The target, an actinomycete RNA polymerase sigma-70 factor of the sigma-E family: MSDRPDEGYREYVDARLPALQRLAYLLCHDRHRADDLIQEALIKLYLRWDRARAASDLHAYARTTLVRTFLSERRTNWARRVVLVDRLPDEAATTDPDAASGVAVRAALATLPPRQRAVIVLRYYSDLSVEETGQTLGCAAGTVKSQTAKGLAALRRALPDVEPNGAATTRTRS

The starting binder, a nanobody: DVQLQESGGGLVQAGGSLRLSCAASGSISGFLLMGWWRQAPGKEREFVARIAIGGLKRLADSVKGRFTISIDSAENTLALQMNRLKPEDTAVYYCFANNGDEYWGQGTQVTVSS

Here is the predicted structure of the unmutated complex.
């Protein structure tokens, strides 16, 4: 039995796997698909480890690997998940304890097209700039800005904003 | 681990205002949602308000028009501005956050006298 020569790889994965798992779950929503995405991304990271460890920011490299795998992989089955999003209309939204658990936010993210979902997650969950998001996705800043605007508009429909700042008190929109 | 610390609670007359703050260890921008729940004596916790990813806000019907939720970037805090307070708003107010895991603060007492 031989040791793997990449002890740095294992150390990185042990330290950062929870962050990568959270990101994968936001992208996929489904735990099983997120686990499949993570395993594939980790295999890719392992095979590219010499390049990854030479990068100026190892975690950014790993995050890019994960997100690009999500966008390019056949196992991202958002079209089939639309068939499964046959949710019951219900009244849980009035005093819903799931609002604290993030279930509604994750469900709303799952309704976005994959690229818009990735842009929203990178911009707001990973706290990347427009420029950093463009580098991660291999697209221009203008594309990131337009996908951000589209993604936020879609999230507003799935998760209505009550108000902006100030006197937004009685403005209930249907 | 993320730690949440509430402040700004106290005693106030009906019709008055209070501003609650919740300081988080680390960056607030890394959360799916942050918000406030409250618990009156003998009752279960109830939702008050939250900000979700992208700045998307929701308030409970009982506080709409009176409460405002916001992020204070200069202080790295989540804020709840509570106006036109009623005795029914008397409760312990808890900050919560979700970044994939749930975190709860210790709570701050708000008491509204009639």
């Amino acid at each position: 039995m031989s040791d793997r020569p990449d002890e740095g790889y294992r150390e990185y994965v042990d330290a950062r796997l929870p962050a990568l798992q959270r990101l994968a779950y936001l992208l996929c929503h489904d735990r099983h698909r997120a686990d499949d995405l993570i395993q594939e991304a980790l295999i890719k990271l392992y095979l590219r480890w010499d390049r990854a460890r030479a990068a100026s920011d190892l975690h950014a490299y790993a995050r890019t690997t994960l997100v690009r795998t999500f966008l390019s992989e056949r196992r991202t089955n958002w079209a089939r998940r639309v068939v499964l999003v046959d949710r019951l209309p219900d009244e849980a939204a009035t005093t819903d304890p799931d609002a604290a658990s993030g279930v509604a936010v994750r469900a709303a993210l799952a309704t976005l097209p994959p690229r818009q979902r990735a842009v929203i997650v990178l911009r707001y969950y990973s706290d990347l700039s427009v420029e950093e998001t463009g580098q991660t996705l291999g697209c221009a800043a203008g594309t990131v800005k337009s996908q951000t605007a589209k993604g936020l508009a879609a999230l507003r429909r799935a998760l209505p904003d009550v108000e902006p700042n100030g006197a937004a008190t009685t403005r209930t929109r249907s | 681990d993320v730690q949440l610390q509430e402040s700004g609670g106290g005693l106030v007359q009906a019709g008055g205002s209070l501003r609650l703050s919740c300081a988080a260890s680390g960056s607030i921008s890394g959360f799916l949602l942050m918000g406030w729940w409250r618990q009156a004596p003998g009752k279960e916790r109830e939702f008050v308000a939250r900000i979700a990813i992208g700045g998307l806000k929701r308030l409970a019907d009982s506080v709409k028009g009176r409460f405002t939720i916001s992020i204070d970037s200069a202080e790295n805090t989540l804020a709840l501005q509570m106006n036109r307070l009623k005795p029914e708003d008397t409760a312990v107010y808890y900050c919560f956050a979700n970044n994939g895991d749930e975190y709860w603060g210790q709570g701050t007492q708000v008491t509204v006298s009639s």

The site combines helical target residues, including A100, V105, I120, Y124, Y125 and L155, with loop residues such as G102 and D127. Numbering is sequential along each chain, without an antibody scheme. All structures and binding outcomes here are computed, not measured. Each round alters the incumbent, the best design so far.

Q: The binder's G30, in CDR1, grazes target Y125. Should I expect G to S at position 30 to leave predicted binding intact, or change it?

A: Change it, much for the worse. No reliable pose emerges. Glycine may be needed here for its small size or its backbone flexibility.

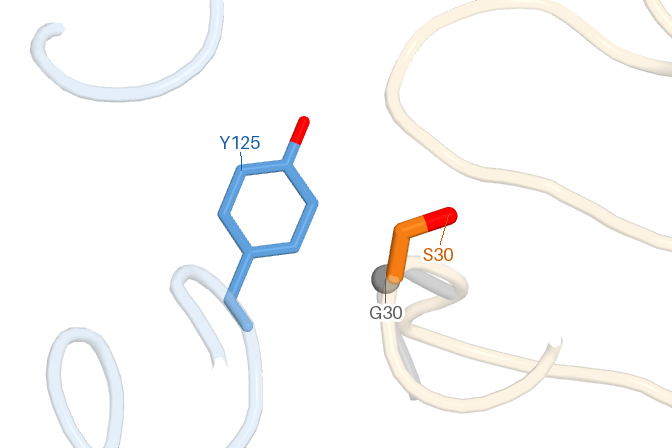
G to S at position 30 is overlaid on the earlier pose near Y125, with the old side chain gray, the new orange and target residues blue. These views use one predicted model apiece and draw its polar contacts as dashes; the text goes by what most predictions agree on, which may be fewer bonds.

Q: Say we engineer G to Y at position 30, beside target Y125, and F to I at position 96, where CDR3 rests on target A100. Predicted gain, loss, or no real change?

A: A large loss, with no dependable pose. Since even serine is poorly tolerated at 30, tyrosine is a suspect, but isoleucine's share is unknown.

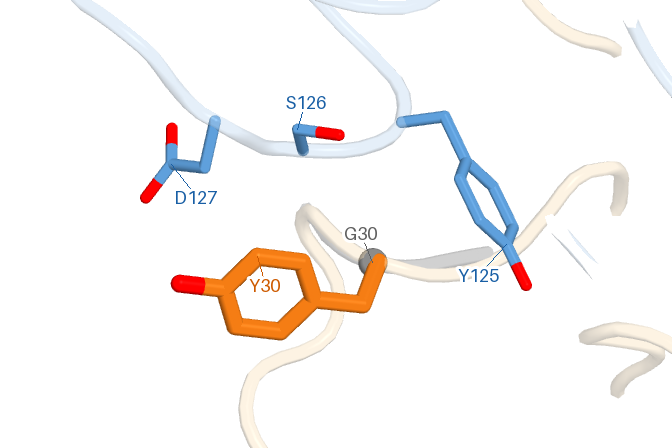
G to Y at position 30 is overlaid on the earlier pose near Y125, S126 and D127.

Q: The binder's L33, in CDR1, lies against target A100 and V105. How would L to R at position 33 change modelled engagement?

A: It weakens engagement sharply, leaving the placement uncertain. A long, charged side chain probably suits this nonpolar patch badly.

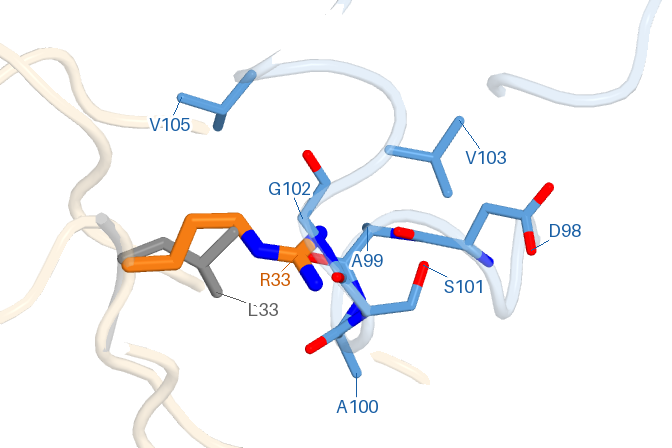
L to R at position 33 is overlaid on the earlier pose near A100 and V105.

Q: In CDR2, L56 leans on target L155 and R156, while L59 brushes target V162. After L to V at position 56 and L to D at position 59, is the binder predicted to attach better?

A: No, it attaches less well, and its pose is unresolved. Valine shortens a hydrophobic contact and aspartate brings charge near a nonpolar residue, so either could be responsible.

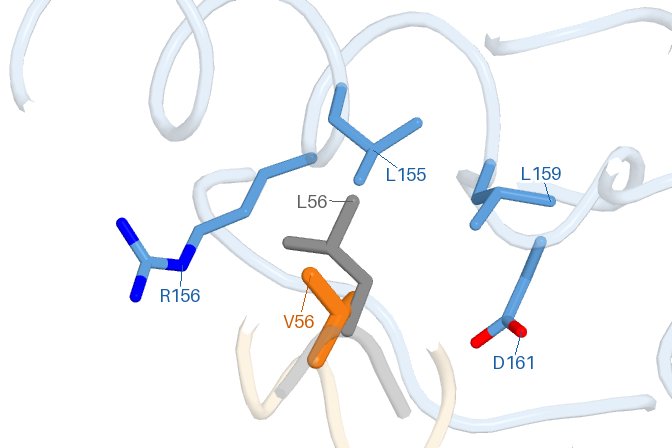
L to V at position 56 is shown with L155 and R156.

Q: The binder's I53, in CDR2, nestles among target I120, Y124 and Y125. Should I expect I to E at position 53 to preserve predicted binding, or change it?

A: Change it, greatly for the worse. There is no trustworthy pose. Burying a carboxylate among aliphatic and aromatic groups likely costs too much in lost hydration.

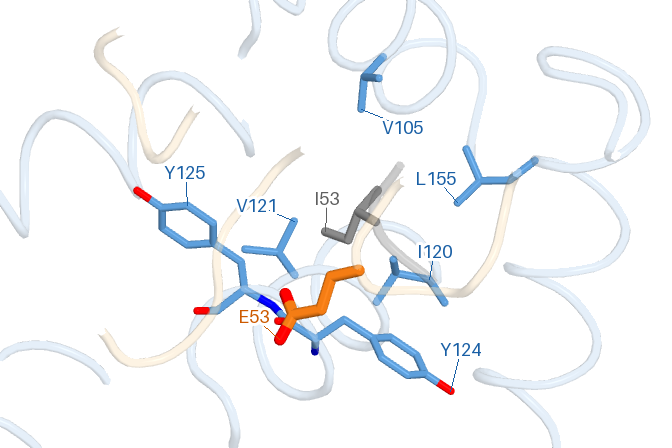
I to E at position 53 is overlaid on the earlier pose near I120, Y124 and Y125.

Q: Say we put S to K at position 29 into CDR1, where serine touches target D127. Gain, loss, or no real change in computed binding?

A: Gain, and this becomes the incumbent. K29 has no consistent target contact in this model. Attraction to the acidic D127 is conceivable, but the contacts do not explain the improvement.

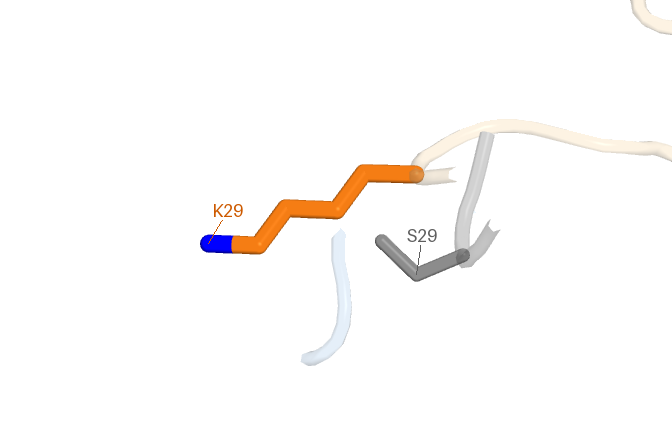
S to K at position 29 is shown with the old binder overlaid on the new pose and no target residue close enough to draw.

Q: The binder's G30 skims target Y125, and R58 in CDR2 skims target P160 and V162. How would G to L at position 30 with R to K at position 58 change predicted engagement?

A: It weakens engagement severely, and no clear pose is found. Lysine keeps the charge at 58, so suspicion falls on losing G30 again, though the replacements are not separated.

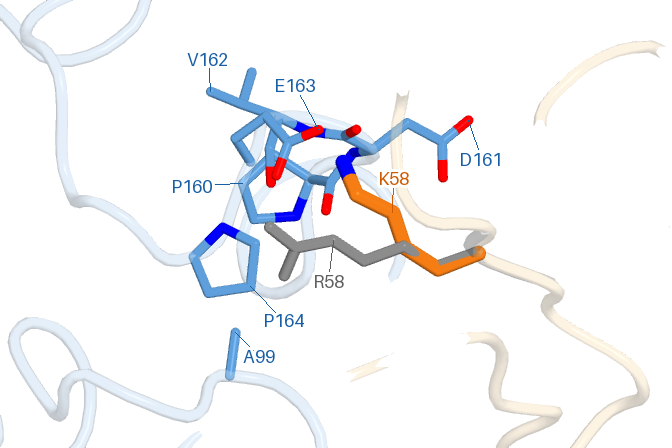
R to K at position 58 is overlaid on the earlier pose near P160 and V162.

Q: G55, in CDR2, makes no lasting contact with the target. Could you say whether G to N at position 55 makes the modelled binder attach better?

A: No, about as before. N55 also stays clear of the target, which may be why it is tolerated. The incumbent keeps glycine.

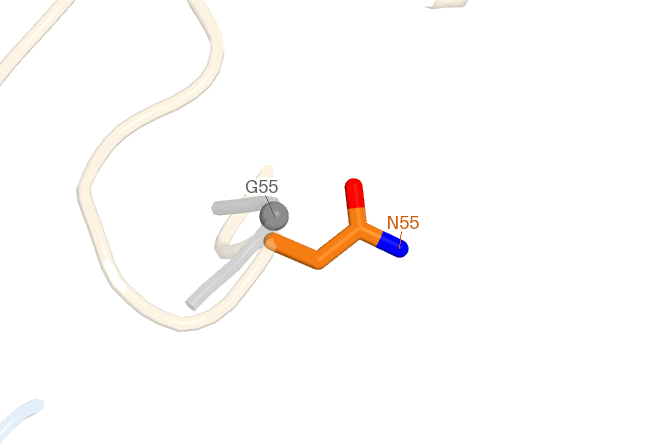
G to N at position 55 is shown with no target residue close enough to draw.

Q: In CDR3, F96 rests on target A100 and E102 has no regular partner. Should I expect F to L at position 96 plus E to L at position 102 to leave predicted binding intact?

A: They change it, for the better, and both join K29 in the incumbent. The two leucines press on A100. Elsewhere, binder A52 gains contact with target V105, and binder D101 forms a salt bridge with target R22. A fuller nonpolar cover for A100 plausibly helps, but neither replacement can claim the credit alone.

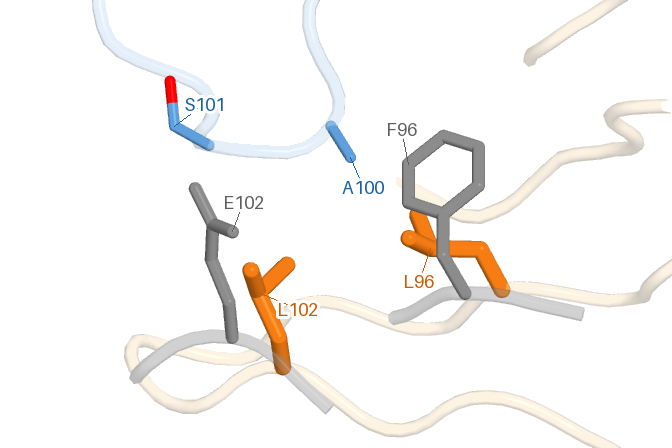
F to L at position 96 and E to L at position 102 are shown with A100 and S101.

Q: The binder's N98, in CDR3, hydrogen-bonds to the backbone of target A100 and S101. Say we engineer N to W at position 98. Predicted gain, loss, or no real change?

A: A large loss. W98 reaches target L26, G102, V105 and R106, but the hydrogen bonds vanish and the pose shifts. Binder L32 leaves G102, V105 and R106 for Y124 and Y125, while binder L33 meets S101. The added bulk apparently cannot substitute for a precise polar anchor.

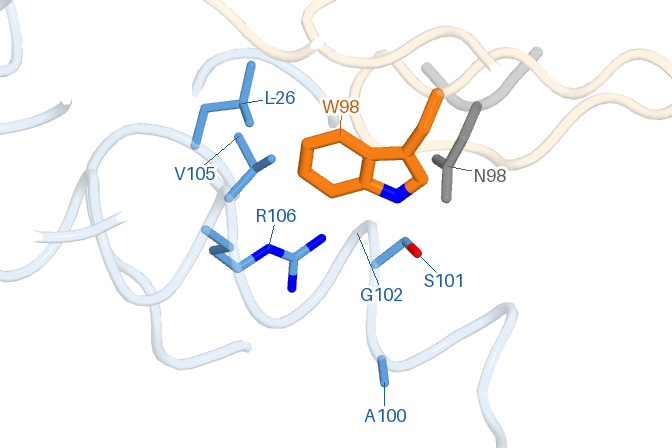
N to W at position 98 is shown with L26, A100, S101, G102, V105 and R106.

Q: Binder L33 now only brushes target A99, A100, G102 and V105, and R50 in CDR2 grazes target L159. How would L to G at position 33 with R to Y at position 50 change computed engagement?

A: It weakens engagement greatly, with no settled pose. Removing leucine may leave a gap, and tyrosine may fit poorly. Their effects cannot be told apart.

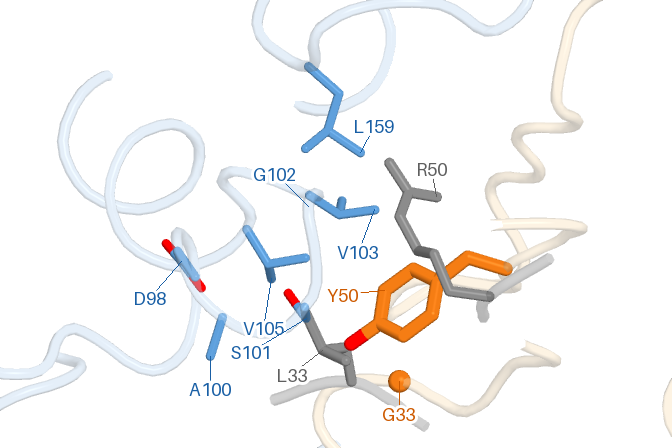
L to G at position 33 and R to Y at position 50 are shown with A100, V105 and L159.

Q: G54, in CDR2, lightly touches target Y124 and L152. After G to V at position 54, is the binder expected to attach better?

A: No, far less well, and the model cannot place it with confidence. Branched valine may crowd the target or strain the turn that presents the binder's I53.

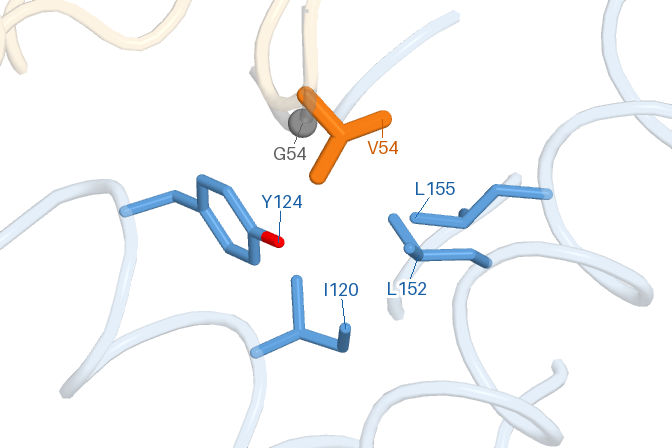
G to V at position 54 is shown with Y124 and L152.

Q: The binder's L32, in CDR1, sits against target G102, V105 and R106. Should I expect L to I at position 32 to leave modelled binding intact, or change it?

A: Leave it intact. I32 keeps V105 and trades the other partners for L26 and Y125. This patch seems to accept either shape of aliphatic side chain. The incumbent retains leucine.

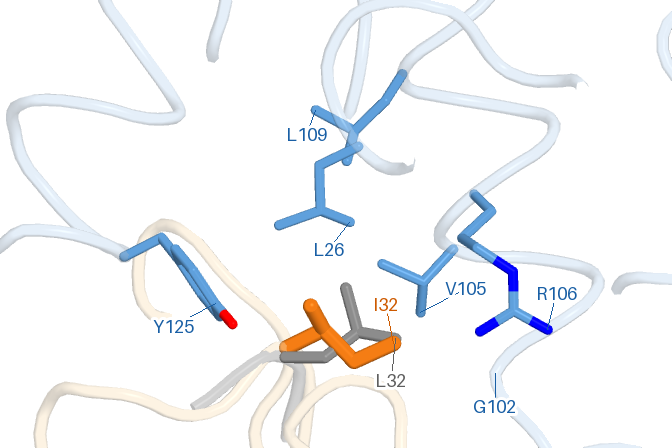
L to I at position 32 is shown with L26, V105, R106 and Y125.

Q: Say we make N to S at position 98, where the binder's asparagine bonds to the backbone of target A100 and S101. Gain, loss, or no real change in the prediction?

A: A large loss. S98 merely grazes target G102, and the pose moves. Binder L32 loses G102, framework W37 loses A100, and A52 loses V105. With both a larger and a smaller residue faring badly, asparagine's reach and amide group appear to hold the binder in register.

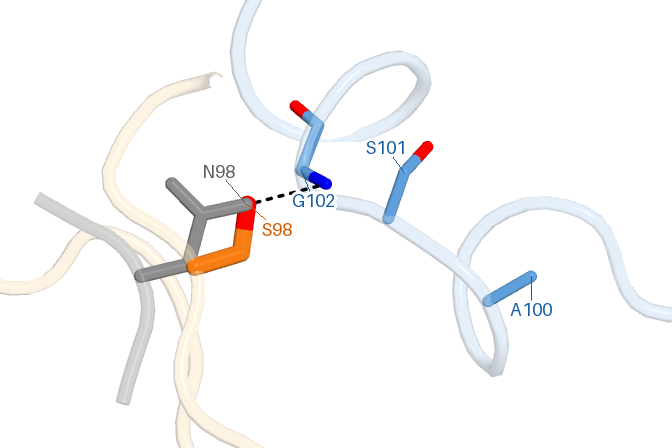
N to S at position 98 is shown with A100, S101 and G102.

Q: Binder G55 still lacks a stable target contact. How would G to N at position 55 change predicted engagement, now that L96 and L102 are present?

A: It strengthens engagement, and N55 enters the incumbent. It finds no steady partner, and binder L32 loses contact with target G102, so the contacts offer no explanation. The same replacement was neutral earlier, which suggests its effect depends on the rest of the binder.

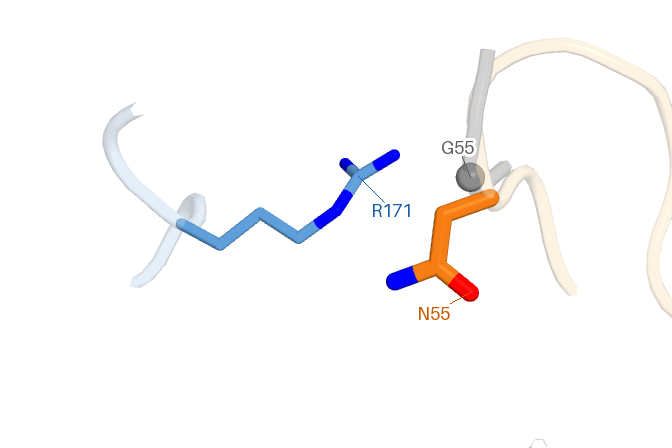
G to N at position 55 is shown with R171.

Q: Binder L56 lies on target L155 and R156, while N99 in CDR3 touches target R22 and makes a backbone hydrogen bond with target Y125. After L to Y at position 56 and N to Q at position 99, is attachment predicted to improve?

A: No, it is far poorer, with no credible pose. Both side chains grow, and either might disturb a close fit.

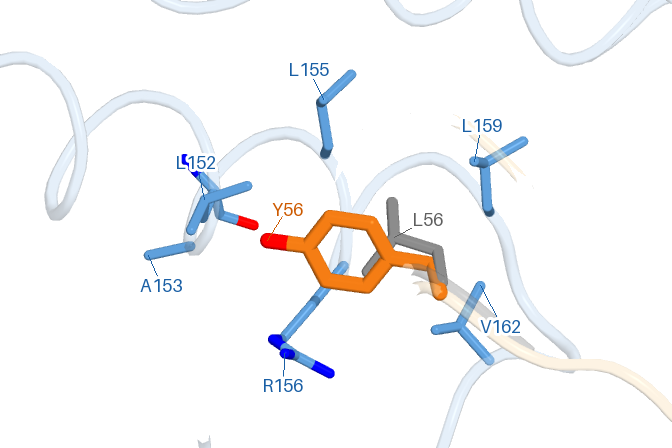
L to Y at position 56 is overlaid on the earlier pose near L155 and R156.

The best design carries K29, N55, L96 and L102. It is predicted to bind far better than the start, with a confidently modelled interface in which K29 does touch target D127.

Its sequence: DVQLQESGGGLVQAGGSLRLSCAASGSIKGFLLMGWWRQAPGKEREFVARIAIGNLKRLADSVKGRFTISIDSAENTLALQMNRLKPEDTAVYYCLANNGDLYWGQGTQVTVSS

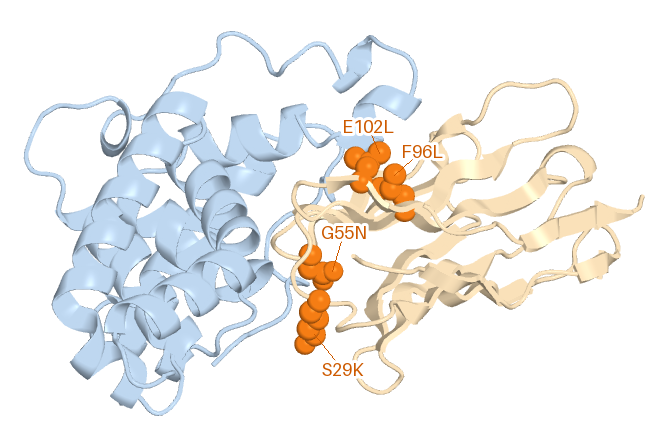
The final complex shows the target in pale blue, the binder in pale orange and the side chains that differ from the start as orange spheres.

For this target, the predictions favor nonpolar packing held in place by specific polar contacts. Binder W37, L96 and L102 surround target A100, and A52 meets V105. Leucine or isoleucine at 32 covers the patch around V105, I53 fits among target L109, I120, V121 and Y124, and L56 rests on L155 and R156. Keeping L56 is prudent, although it was only replaced alongside other residues.

On the polar side, the predictions favor asparagine at binder position 98 for bonding to the backbone of target A100 and S101, supported by N99 at Y125 and D101 at R22. K29 and N55 help for reasons that remain unclear. They argue against arginine at 33, glutamate at 53, giving up the glycines at 30 and 54, and exchanging N98 for either a bulky or a shorter side chain.